An exposed β-strand edge beside a helix poses a double problem: a binder must satisfy backbone hydrogen bonds while fitting a mixture of nonpolar and charged side chains. Here that surface belongs to a DUF4911 domain-containing protein from Thermodesulfobacteriota. The structures and changes in binding that follow are all computed; none is measured.

Target: MTNLPSDQNRCCRALYLRIAPARIGLLKFLLEGYDNLAVLSTDEARSGCVRLLVPRSRYQELMRFLTAIAGKLHA

Starting minibinder, 71 residues: DRPVIALIVGKGKPEESKKAVLEAVEKEEESIDVVVIIDPSLSEEEKRRKLAAFRELAKENPGRIRVIPVN

Backbone model:
Amino acid sequence: MTNLPSDQNRCCRALYLRIAPARIGLLKFLLEGYDNLAVLSTDEARSGCVRLLVPRSRYQELMRFLTAIAGKLHA
Amino acid sequence: DRPVIALIVGKGKPEESKKAVLEAVEKEEESIDVVVIIDPSLSEEEKRRKLAAFRELAKENPGRIRVIPVN
Repeated sequence: MTNLPSDQNRCCRALYLRIAPARIGLLKFLLEGYDNLAVLSTDEARSGCVRLLVPRSRYQELMRFLTAIAGKLHA
Repeated sequence: DRPVIALIVGKGKPEESKKAVLEAVEKEEESIDVVVIIDPSLSEEEKRRKLAAFRELAKENPGRIRVIPVN
């Protein structure tokens, strides 16, 4: 029968992040190197809006990660 | 789940980030969470000033914005 996790919304959280558009590729690269901590998709590439989908159990880890690299993400 | 907008805040003026928050407030019928991620290279005084600017914005939009600082 249907098994958990069966619904991304139950176990994951979406975060809409605004960064410099030139830094989107860097963020994607860094996330991939960090055990794919969050799945990045572009929401509005021209404005630098990206969507990060992260497991709820790793949300705080994502916050620490983004804080650690914040200086690399702003223009 | 409430809409969550995250902002990377550095030394620059906060006008672009404030605009992004206000656009989100206009689009959402419910309140939004604004997560403020401040460049750790900023001094503690600069971090307080940046955070205070977003808290003032929340006061100007009562019931619409919850500011969540990242430690």

The binder's first strand pairs with target Y16 and R18 through V4 and A6. Binder I8, I37, D39 and V70 meet the target's M63–H74 stretch, which is mostly helical, while binder D1 and E23 form salt bridges with target R56 and R18, respectively. Each variant edits the best binder so far, called the reference.

D33→S in the second strand and D39→N in the following loop make binding far less likely, by the model. D33 only grazes target R13, whereas D39 hydrogen-bonds to target H74. Losing that carboxylate may matter, but the variant cannot be placed reliably and the edits cannot be separated.

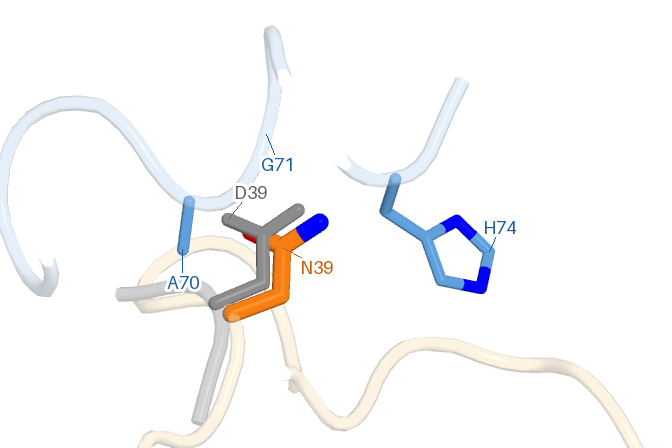
D39→N near target A70, G71 and H74, with the old side chain gray, the new one orange and target residues blue. In every panel, a dashed line is a polar contact in that particular model; the text counts only contacts that most of the models share.

With K11→P in a loop and V35→P in the second strand, predicted affinity rises. P11 rests against target H74, where the lysine had no stable partner; position 35 still only brushes target Y59 and M63. The new ring contact may outweigh binder A6 losing its hold on target L17 and R18, though neither edit is isolated. Both prolines enter the reference.

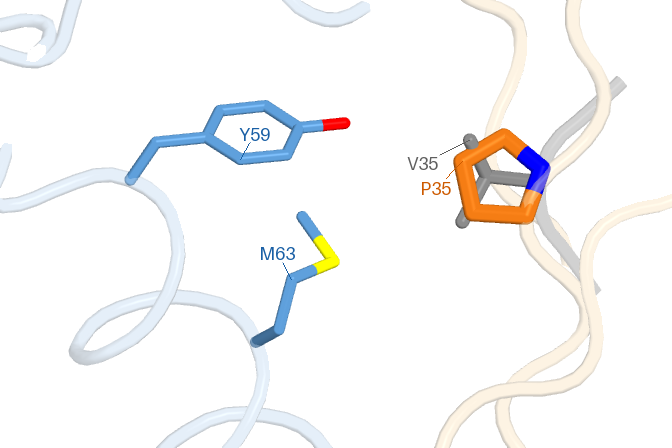
V35→P beside target Y59 and M63.

The pair V4→D and V70→Q is predicted to be harmful. D4 gains a salt bridge to target R13 and hydrogen bonds to target A14 and Y59, but stops covering L15. Q70 still meets target M63. Stripping water from these polar groups plausibly costs more than the new bonds repay.

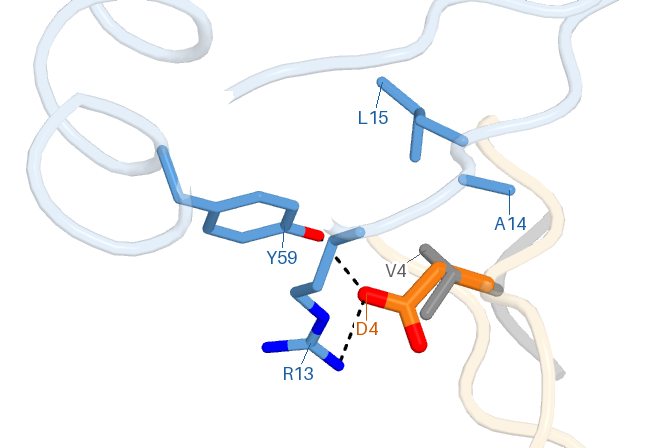
V4→D among target R13, A14, L15 and Y59.

I37→T alone makes predicted affinity fall sharply. From the second strand, isoleucine lies against both L66 and T67 of the target helix; the smaller, more polar threonine keeps only T67. Nonpolar coverage of target L66 seems important.

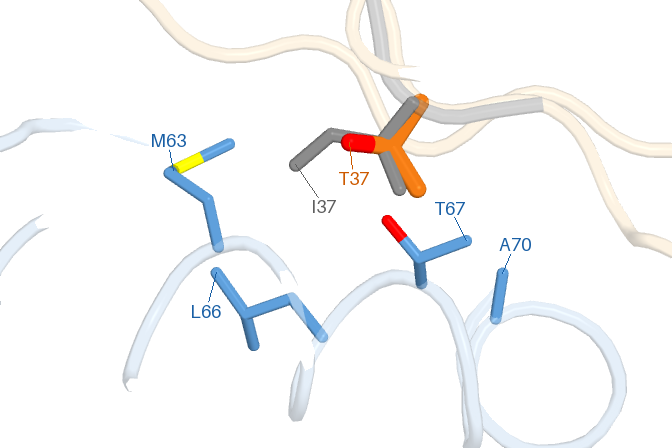
I37→T facing target M63, L66, T67 and A70.

Combining D1→Y, V4→I, A20→E and D39→Q, the modelled interface deteriorates badly. I4, E20 and Q39 all touch more of the target, but Y1 gives up the reference's salt bridges to target R13 and R56, and Q39 loses the hydrogen bond to target H74. Binder P11 and E23 also disengage. The extra packing apparently cannot replace these interactions.

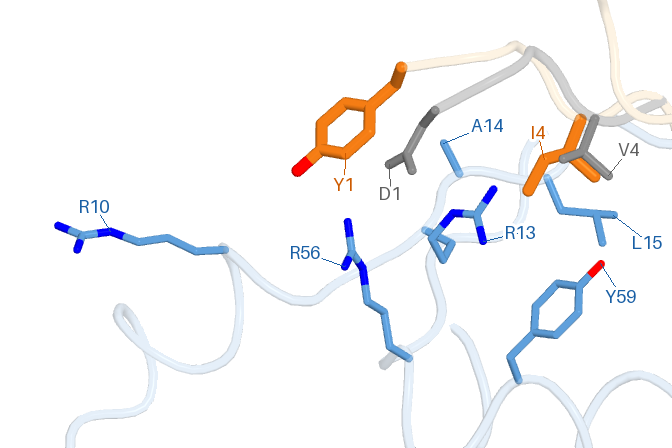
V4→I and D1→Y with target R13, L15, R56 and Y59.

I37→W with its neighbour I38→T is predicted to be very harmful. Tryptophan spreads across target M63, L66, T67 and A70 and hydrogen-bonds to T67, while position 38 loses its faint contacts. Binder E23, P40 and V70 all lose their partners, suggesting that the large ring may displace the surrounding interface.

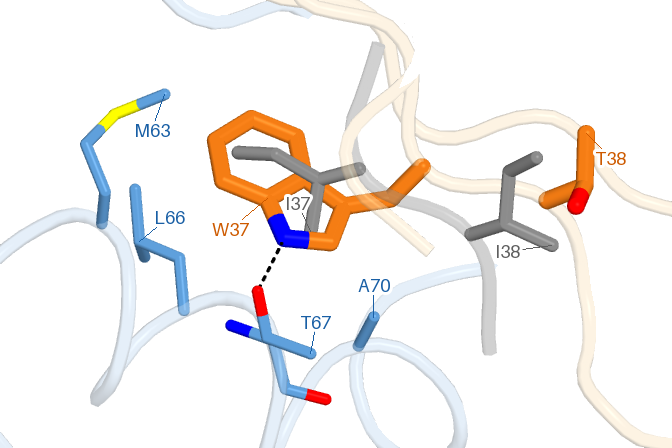
I37→W and I38→T against target M63, L66, T67 and A70.

A variant carrying E23→A, I37→M, D39→F and N71→D is far less likely to bind, by the model. The original residues engage target R18, L66, T67 and H74, so several attachments change at once. No trustworthy arrangement of the complex emerges, and no single edit can be blamed.

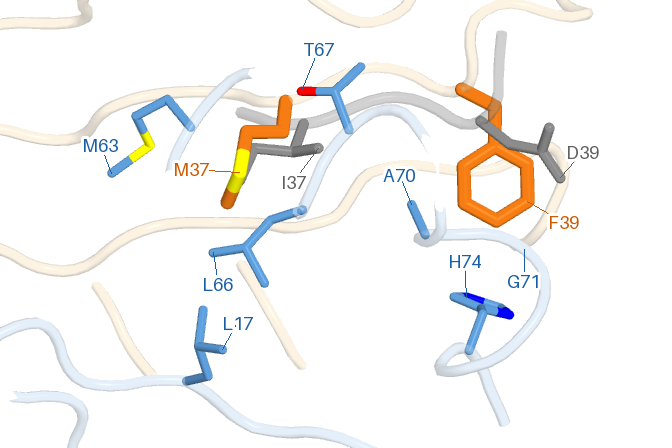
I37→M and D39→F near target L66, T67, A70 and H74.

D1→E, E23→A, K59→E and V70→L together improve the modelled interface and become the reference. E1 keeps the salt bridge to target R56 but loses R13, L70 retains target M63 with a larger side chain, and E59, in the second helix, makes no lasting contact. A23 drops the salt bridge to target R18, yet binder A6 and I8 gain backbone hydrogen bonds to that residue, and binder I5 settles against target Y16. Fuller strand pairing could explain the gain, which belongs to the whole set.

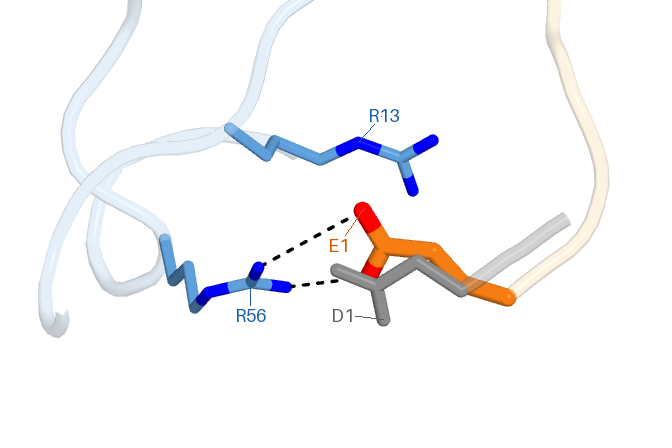
D1→E beside target R13 and R56.

Predicted affinity falls steeply with E1→W, I37→Y, D39→N and L70→Q. W1 trades the salt bridge to target R56 for packing, and Q70 scarcely reaches target M63. Y37 covers more of the helix and N39 preserves the hydrogen bond to target H74, but broader aromatic contact again seems a poor exchange for what is lost.

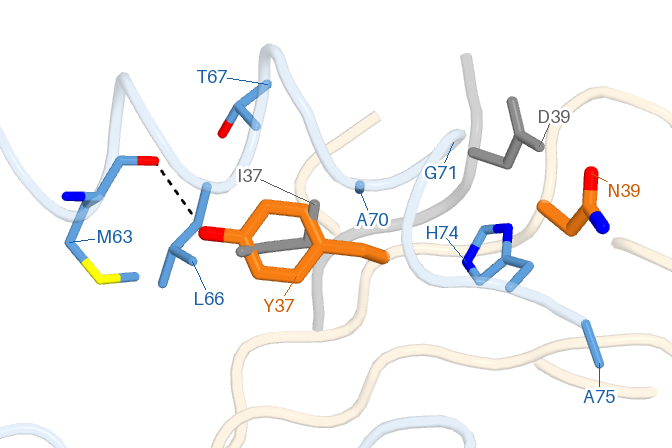
I37→Y and D39→N along target M63, L66, T67, A70 and H74.

On its own, L70→A is predicted to be strongly harmful. Leucine reaches from the C-terminal loop onto target M63, whereas a methyl group only skims M63 and T67. Binder I5 also leaves target Y16. This position appears to need substantial nonpolar bulk.

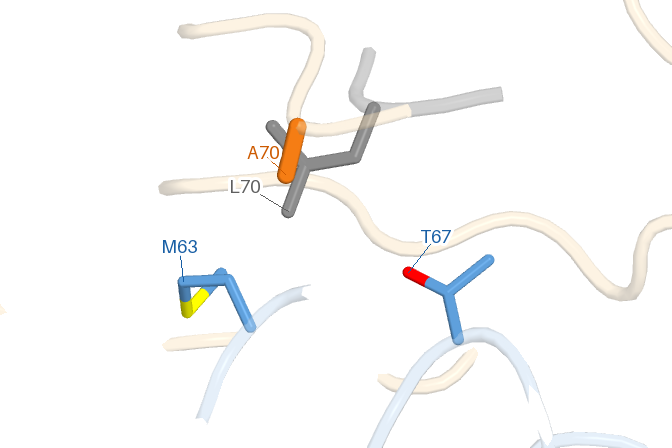
L70→A near target M63 and T67.

With E1→D, restoring the starting residue, predicted affinity rises, and the edit is carried forward. Both acids form a salt bridge with target R56, so the contacts do not explain the difference. The shorter side chain might lose less freedom on binding.

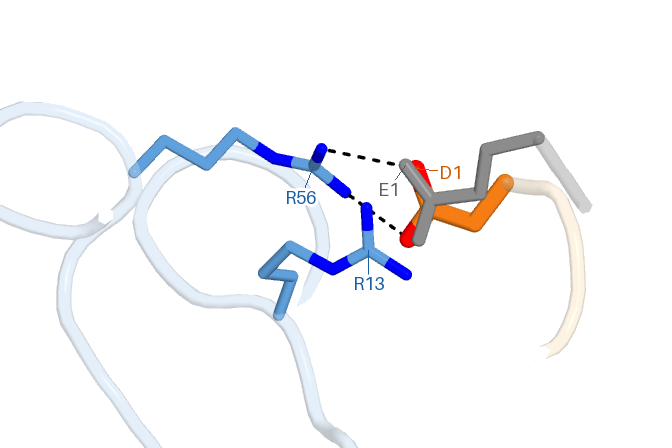
E1→D beside target R13 and R56.

L7→F leaves the design much less likely to bind, by the model. L7 has only a glancing contact with target R18, but sits between binder A6 and I8 in the pairing strand. A bulky ring might disturb that strand or the binder's fold; without a reliable placement, this remains conjecture.

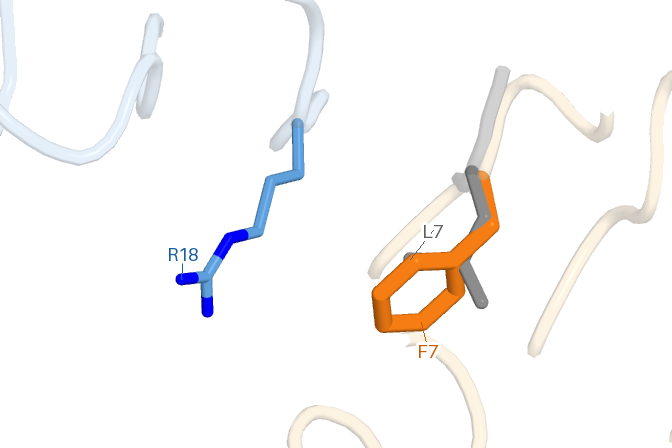
L7→F next to target R18.

The modelled interface deteriorates greatly with L70→N. Asparagine hydrogen-bonds to target T67 but abandons M63, and binder I8 loses its backbone bond to target R18. Binder P35 and I37 pick up target M63 without rescuing the result, which supports a nonpolar side chain at 70 itself.

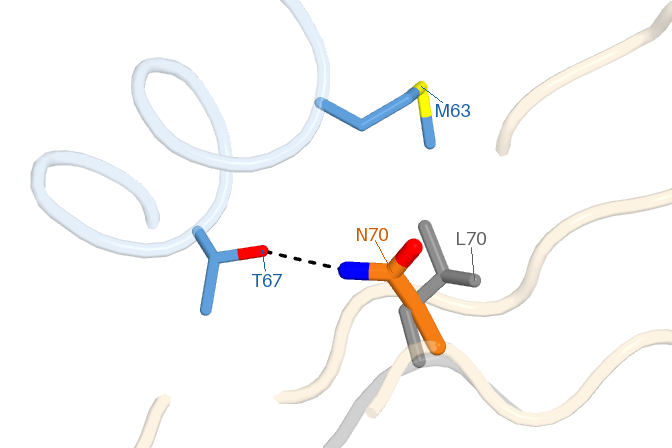
L70→N with target M63 and T67.

L7→E brings a large fall in predicted affinity. Despite its complementary charge, glutamate finds no stable contact with target R18, and both binder A6 and I8 lose their backbone bonds to it. Taken with the phenylalanine result, this suggests that leucine helps hold the strand in position.

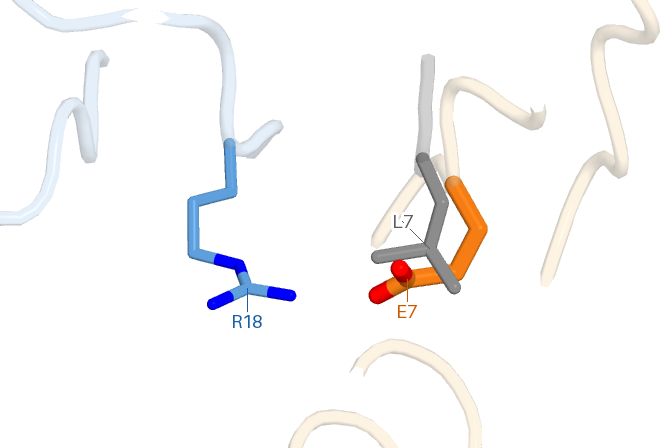
L7→E next to target R18.

Together, I5→A and P11→L are predicted to be very harmful. They replace side chains that lean on target Y16 and H74, at opposite ends of the binder's pairing strand. The model cannot dock this variant with confidence, so either loss could be responsible.

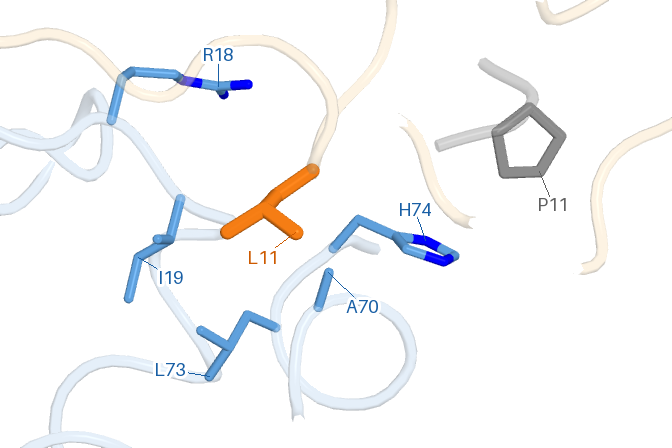
P11→L, laid onto the earlier design's pose, near target R18, I19, A70, L73 and H74.

P40→V is predicted to be harmless, with binding about unchanged, and the reference stays. Neither residue holds a steady target contact from this loop, which probably explains the tolerance.

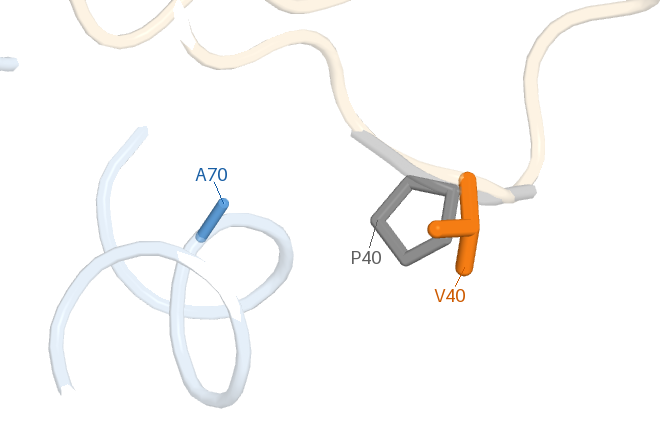
P40→V near target A70.

With A20→F in the first helix and P35→W in the second strand, the modelled interface deteriorates severely. F20 extends alanine's contact with target R18 to Y16, L17 and C49, and W35 newly reaches target L15, Y59 and M63. However, binder A6 and I8 lose their backbone bonds to target R18, as though the rings wedge the strands apart.

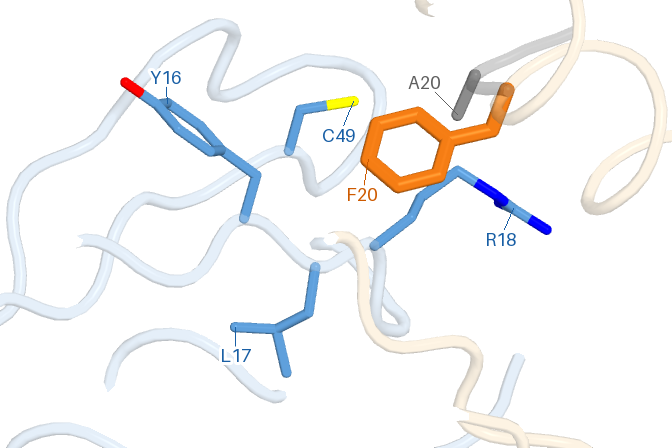
A20→F among target Y16, L17, R18 and C49.

P11→A with S17→T makes predicted affinity fall a long way. T17, in the first helix, turns a marginal contact with target R18 into packing and a hydrogen bond, but binder A20 loses that arginine and A11 no longer reaches target H74. Proline's contact or stiffness may be missed, although the threonine could also contribute.

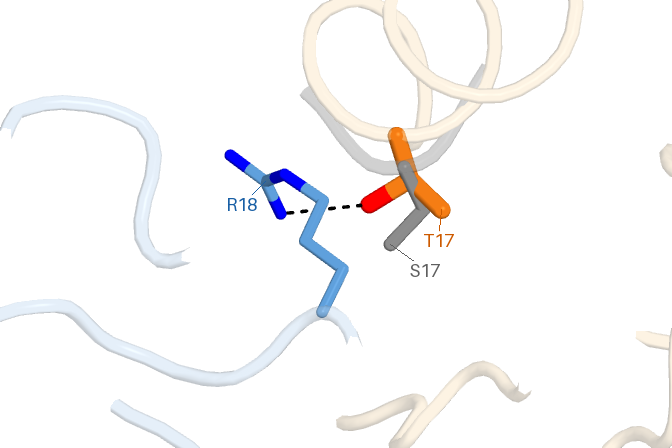
S17→T beside target R18.

The best design overall carries K11→P, E23→A, V35→P, K59→E and V70→L, with D1 restored. Its interface is confidently modelled, and its predicted binding is far better than at the start.

Final sequence: DRPVIALIVGPGKPEESKKAVLAAVEKEEESIDVPVIIDPSLSEEEKRRKLAAFRELAEENPGRIRVIPLN

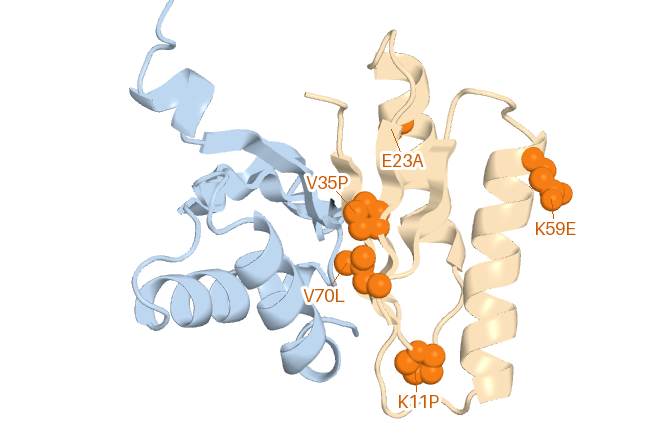
The final complex, with the target pale blue, the binder pale orange and side chains that differ from the start as orange spheres.

The predictions favor a binder whose residues 4, 6 and 8 pair through their backbones with target Y16 and R18. Aliphatic side chains suit this strand: V4 covers target L15, I5 meets target Y16, I8 sits among target L17, I19, A70 and L73, and L7 seems to provide support. Against the target helix, they favor medium-sized nonpolar residues, with binder I37 on L66 and T67 and binder L70 on M63. At the edges, aspartate is preferred at position 1 for target R56; binder P11 and D39 appear to suit target H74, though only combined edits support this. What to avoid, by the model, is shrinking positions 37 and 70 or making them polar, putting charge or an aromatic ring at 7, and adding bulky contacts at the expense of strand pairing.